# A nanobody against an actinomycete glutaredoxin family protein

The target, a glutaredoxin family protein from Actinomycetes: MSTLLPASAARVQLLVKPGCHLCEDAAATVAQVCGARGEAWEAVDGAAHPDLLERFVDEVPVLFVDGVQRDFWRVDPARLGRLLDAPRP

The starting binder, a nanobody: QVQLQESGGGLVQPGGSLRLSCAASGFTDSITNMRWYRQAPGEEREFVAFISVSGGNTNYADSVKGRFTISRDNGKNTLYLQMNSLKPEDTAVYFCVAKPKDGDPSWGQGTQVTVSS

Here is the predicted structure of the unmutated complex.
């Protein structure tokens, strides 16, 4: 579990930054997959967390599920679905 | 196109050590930040370790911190993962991953690590 992320009740956190076209595409995918499953998710705005952006600048958007970094750059909807179909740790 | 080939995997007992290597070729520009990911049987892949171009910045998944060390030799275009105090939970296929600044990531084919008594 990453100790760098803001505390959240959501299973899925997506680290994003302003002006990021890939982030928009990733957020749409996350919203669709999570919405279909009734799962909460949140965007973590890197502009409000410069230490996170410094660590992940080459990777944004970054996908965390249950506090584990699972993907970066692009989100595969089938893979996210499989992660959410698994029980929470 | 960047090509990545992992090696050094194998079967090891709990508490043992392995050193993985990743040979990178096909770079037309300067070398890039590098990562290790792993995928356990029946699981989705997860991040293991990151190292910057210069080698000055490293980051590790909490599950491996203190046991694994990522390093690189830019003269040989080679990435390493020293894995100590191995546990059965470390059993996975390990992938090296290169991400150019403005391009898609490149993934190796992976090397199998099996930790079993």

The site spans the target's loop residues Asp58 and Glu59, a strand from Val68 to Phe72, the loop residues Trp73 and Arg74, and nearby helices. The binder meets it with both its framework and its CDR loops. Numbering runs sequentially along each chain rather than by an antibody scheme.

All structures and changes in binding described here are computed, not measured. Each design makes substitutions in the parent, the best binder so far, and is compared with it.

## CDR3 beside the target's Phe72 and Trp73

Q: What happens on changing the binder's glycine 103 to arginine?

A: The modelled interaction gets stronger, and this design becomes the parent. Both residues only graze the target's Trp73, while elsewhere the binder's Glu44 loses its salt bridge to the target's Arg79. These contacts do not explain the gain.

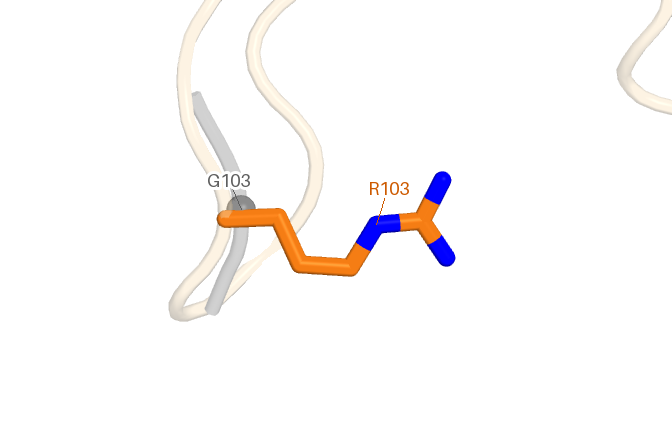
Glycine 103 to arginine, with no target residue near enough to draw; close-ups show old side chains in gray, new ones in orange and target residues in blue. Only one of the repeated predictions is pictured each time, with dashes for its possible hydrogen bonds; the text goes by what most predictions agree on, which may be fewer bonds.

Q: How does the binder fare with lysine 99 to leucine?

A: It is far inferior by the score, and Lys99 stays. Lysine lies against the target's Phe72 and Trp73, whereas the leucine design cannot be placed reliably. Lysine's long, flexible chain and charged tip may suit these rings better than a shorter, branched hydrocarbon.

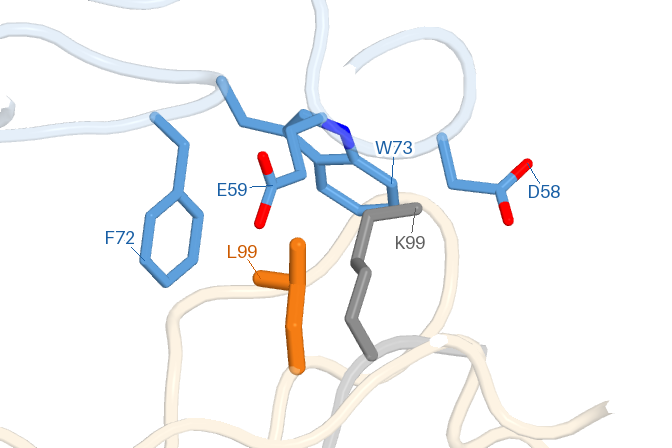
Lysine 99 to leucine, with the target's Asp58, Glu59, Phe72 and Trp73.

Q: What comes of pairing aspartate 104 to glycine with proline 105 to aspartate?

A: The modelled interaction gets much weaker, so neither is kept. In the parent, Asp104 hydrogen-bonds to the target's Trp73 and forms a salt bridge with Arg74, while Pro105 rests against the target's Phe72 and Trp73. The new design has no dependable pose, and this pair alone cannot show which substitution is responsible.

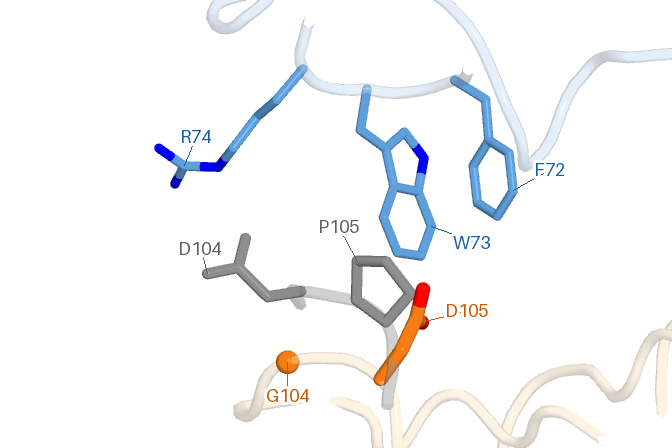
Aspartate 104 to glycine and proline 105 to aspartate, with the target's Phe72, Trp73 and Arg74.

## CDR2 beside the target's Arg55

Q: What is the effect of asparagine 59 to glutamine in the binder?

A: The design is inferior by the score, and Asn59 remains. Asparagine hydrogen-bonds to the target's Arg55. Glutamine, one carbon longer, lies against that residue and bonds to its backbone. The shorter reach probably positions the amide better.

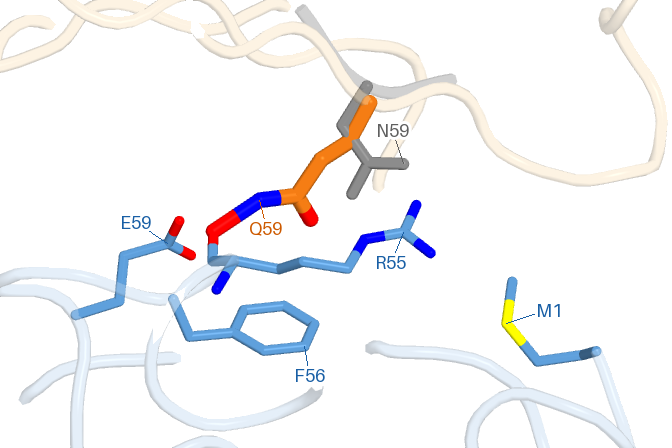
Asparagine 59 to glutamine, with the target's Met1, Arg55, Phe56 and Glu59.

## CDR3 around the target's Trp73 and Arg74

Q: What does aspartate 104 to glycine do by itself?

A: It makes the modelled interaction much weaker and is dropped. The hydrogen bond to the target's Trp73 and the salt bridge to Arg74 give way to a faint touch on Trp73. This substitution is therefore enough for a large loss even with the binder's Pro105 intact.

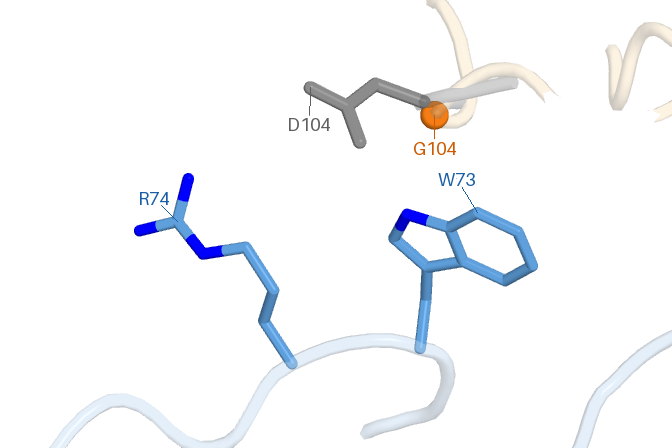
Aspartate 104 to glycine, with the target's Trp73 and Arg74.

Q: And aspartate 104 to leucine?

A: By the score this too is far inferior, and the parent stands. The model finds no trustworthy arrangement for the complex. Leucine is close to aspartate in size but can neither hydrogen-bond to the target's Trp73 nor pair with Arg74, so filling the space appears insufficient.

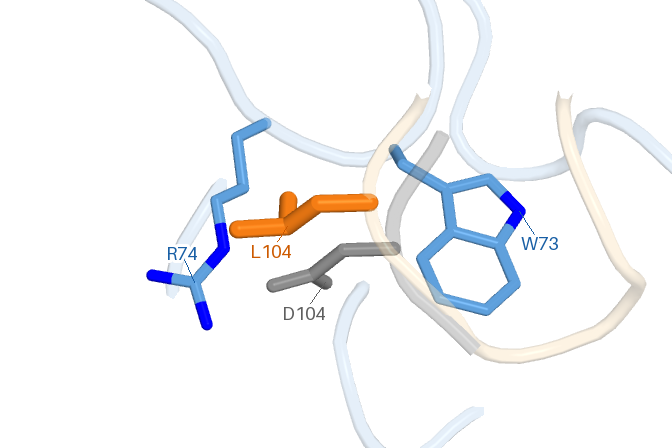
Aspartate 104 to leucine, with the target's Trp73 and Arg74.

Q: Next door, what follows from proline 105 to lysine?

A: A much weaker modelled interaction follows, so Pro105 is retained. Proline's ring sits against the target's Phe72 and Trp73, while the lysine design's placement is uncertain. Both replacements tried here are charged and more flexible, and may give up a nonpolar fit along with the loop's shape.

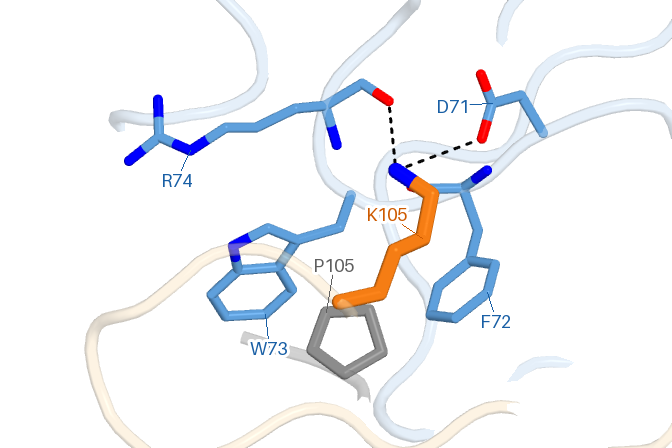
Proline 105 to lysine, with the target's Asp71, Phe72, Trp73 and Arg74.

Q: What about aspartate 102 to tyrosine?

A: The result is far inferior by the score and is set aside. Old and new side chains alike only brush the target's Trp73, so the contacts leave the loss unexplained. Asp102 might help shape CDR3.

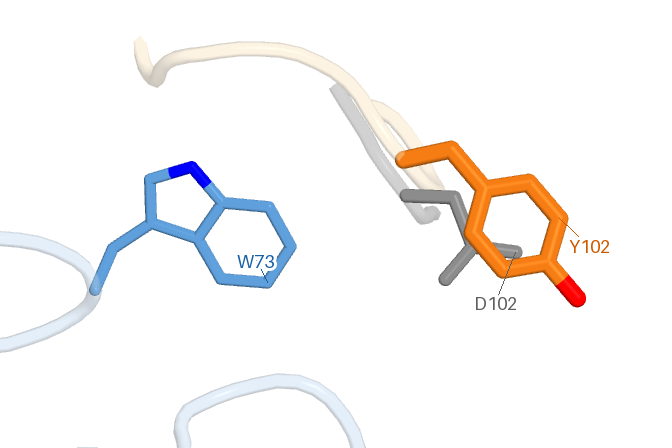
Aspartate 102 to tyrosine, with the target's Trp73.

## The CDR loops along the target's Glu54 to Glu59 and Trp73 to Arg74

Q: How does phenylalanine 50 to tryptophan fare together with aspartate 104 to asparagine?

A: The modelled interaction weakens greatly, and both are discarded. The parent's Phe50 lies against the target's Glu59, and its Asp104 engages Trp73 and Arg74; the new design yields no reliable pose. Losing the charge at 104 could account for this, but the larger ring at 50 may also contribute.

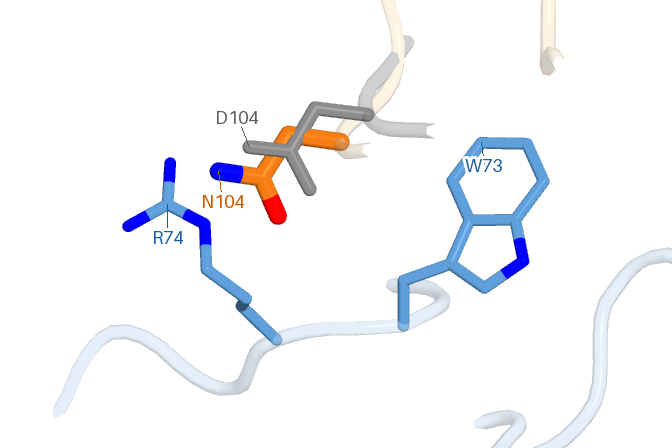
Aspartate 104 to asparagine, with the target's Trp73 and Arg74.

Q: What results from asparagine 33 to serine with phenylalanine 50 to tyrosine?

A: This pair is superior by the score, and both substitutions enter the parent. Asn33 in the outgoing parent only skims the target's Asp58 and Glu59, and Ser33 skims just Glu59. Tyr50 rests against Glu59 as phenylalanine does. Hydroxyl groups could suit this acidic patch, but the contacts show no clear cause, and neither substitution can be credited alone.

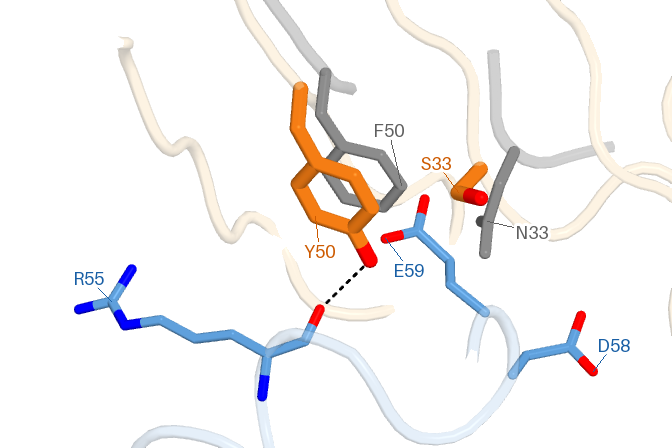
Asparagine 33 to serine and phenylalanine 50 to tyrosine, with the target's Arg55, Asp58 and Glu59.

Q: Where does asparagine 57 to isoleucine lead?

A: It leads to a stronger modelled interaction, and Ile57 is carried forward. Asparagine hardly reaches the target's Glu54, whereas isoleucine settles against Arg55, whose hydrocarbon stem can accommodate a nonpolar neighbor. The binder's Tyr50 also gains a hydrogen bond to the target's Asp58, suggesting that CDR2 as a whole sits better.

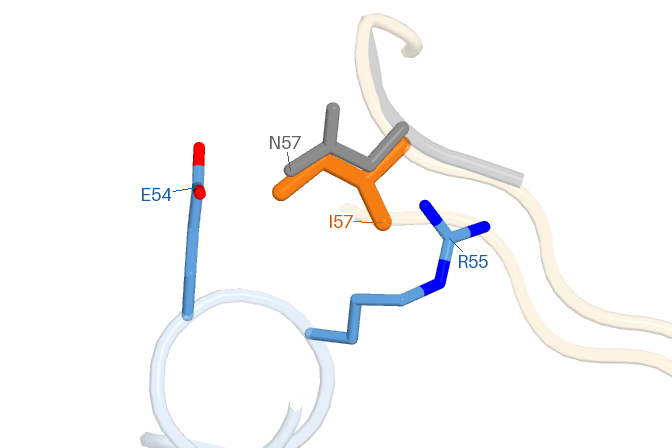
Asparagine 57 to isoleucine, with the target's Glu54 and Arg55.

Q: What happens with serine 33 to tyrosine plus arginine 35 to valine?

A: The score marks this design as far inferior, and the parent is unchanged. In that parent, Ser33 now hydrogen-bonds to the target's Asp58, while Arg35 lies against Glu59 and Phe72 and forms a salt bridge with Glu59. The new design cannot be positioned with confidence. Added bulk at 33, lost charge at 35, or both could be responsible.

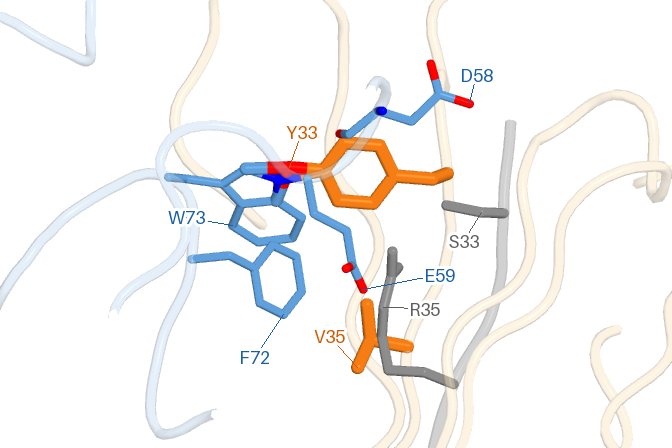
Serine 33 to tyrosine and arginine 35 to valine, with the target's Asp58, Glu59, Phe72 and Trp73.

Q: How does isoleucine 57 to arginine do alongside arginine 103 to glycine?

A: The modelled interaction gets weaker, so Ile57 and Arg103 stay. Arg57 lies against the target's Glu54 instead of Arg55, and position 103 still only grazes Trp73. The binder's Glu44 regains its salt bridge to the target's Arg79, but hydrogen bonds disappear between binder Tyr37 and target Gln69, and between the binder's Thr58 backbone and target Arg55. Each substitution removes a residue from an earlier gain, so either may contribute.

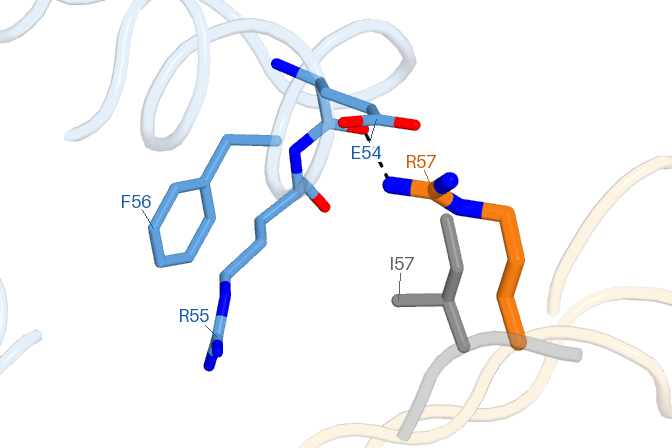
Isoleucine 57 to arginine, with the target's Glu54, Arg55 and Phe56.

Q: What is the outcome of serine 33 to proline?

A: The design is far inferior by the score and goes no further. Proline cannot donate serine's hydrogen bond to the target's Asp58 and makes no consistent contact. The binder's Tyr50 also loses its contact with the target's Glu59, and its Thr58 backbone loses the bond to Arg55, so the disturbance seems to spread into CDR2.

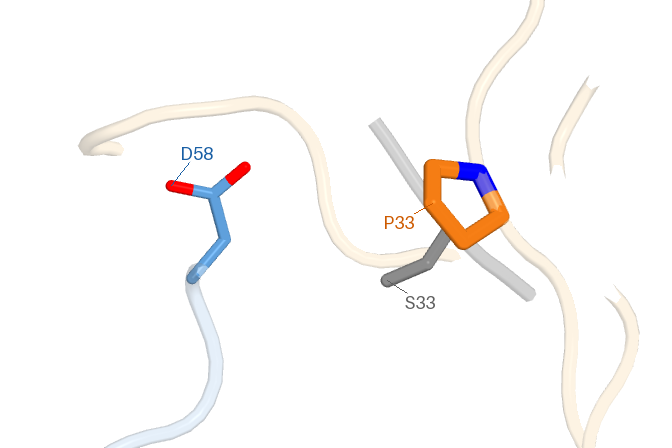
Serine 33 to proline, with the target's Asp58.

Q: What does aspartate 104 to glutamate bring?

A: The modelled interaction is essentially unchanged, and the parent keeps Asp104. Glutamate loses the hydrogen bond to the target's Trp73 but preserves the salt bridge to Arg74 and lies against that residue. Since every design with a neutral residue here falls far behind, the negative charge seems to matter most.

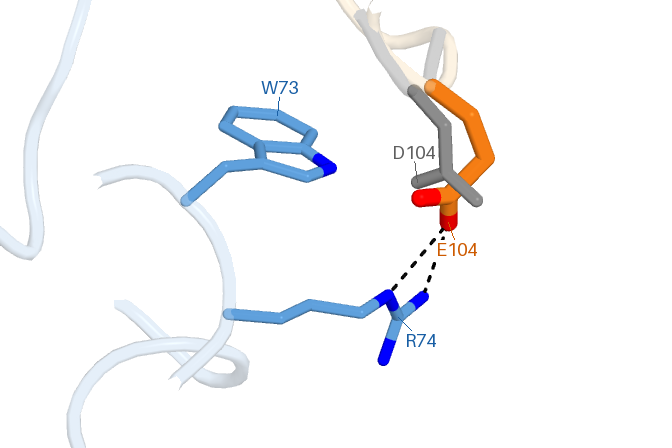
Aspartate 104 to glutamate, with the target's Trp73 and Arg74.

Q: What does serine 33 to tyrosine do alone?

A: The modelled interaction becomes much weaker, and Ser33 is retained. Tyrosine presses against the target's Asp58 without serine's hydrogen bond. The binder's Tyr50 also gives up its bond to Asp58, bonding instead to the backbone of the target's Arg55. The large ring probably crowds this spot. It suffices for a large loss, so the earlier pairing says little about Arg35.

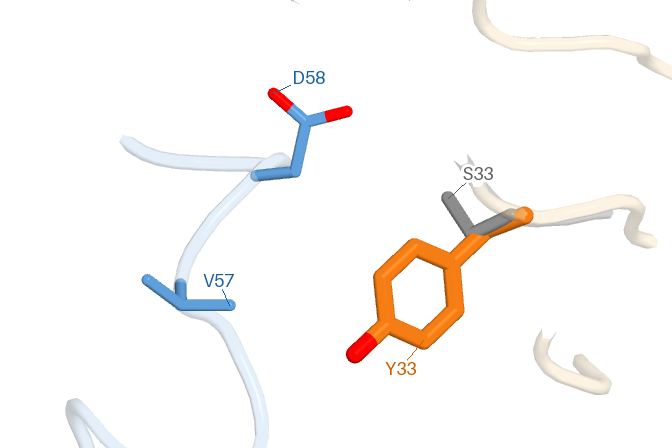
Serine 33 to tyrosine, with the target's Val57 and Asp58.

## The whole interface

The best design overall combines glycine 103 to arginine, asparagine 33 to serine, phenylalanine 50 to tyrosine and asparagine 57 to isoleucine. It is far superior to the starting binder by the score, and its interface is predicted with confidence.

Its sequence: QVQLQESGGGLVQPGGSLRLSCAASGFTDSITSMRWYRQAPGEEREFVAYISVSGGITNYADSVKGRFTISRDNGKNTLYLQMNSLKPEDTAVYFCVAKPKDRDPSWGQGTQVTVSS

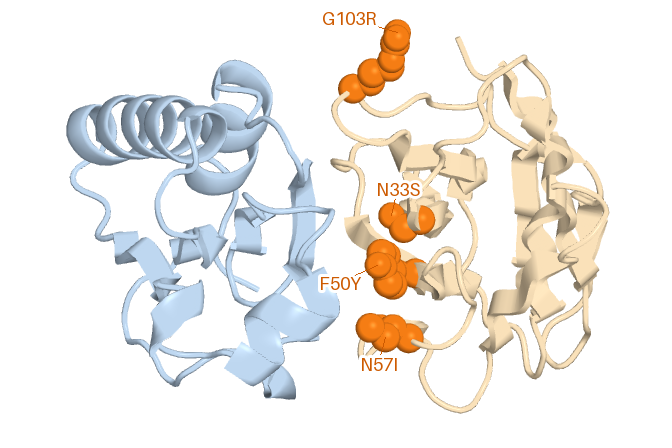
The final complex, with the target in pale blue, the binder in pale orange and the side chains that differ from the start as orange spheres.

## What this target wants from a binder

In CDR3, the predictions favor an acidic residue at 104, either aspartate or glutamate, facing the target's Arg74. They also favor Lys99 and Pro105 against the target's Phe72 and Trp73. Asp102 and Arg103 are preferred to the alternatives tried, although their contacts do not show why.

At the target's Asp58 and Glu59, the predictions favor a small hydrogen-bond donor, Ser33, together with the aromatic Tyr50. At the target's Arg55, they favor nonpolar Ile57 and the short amide of Asn59.

Other contacts are modelled but never tested singly. The binder's Arg35 pairs with the target's Glu59, Tyr37 and Phe47 bond to Gln69, and Val97 rests against Phe72. The binder's Glu44 and Arg45 form salt bridges with the target's Arg82 and Asp71, respectively, and its Asp62 reaches the target's Met1 and Ser2.

The predictions argue against a neutral residue at binder position 104, leucine at 99, lysine at 105, tyrosine at 102, glutamine at 59, and tyrosine or proline at 33.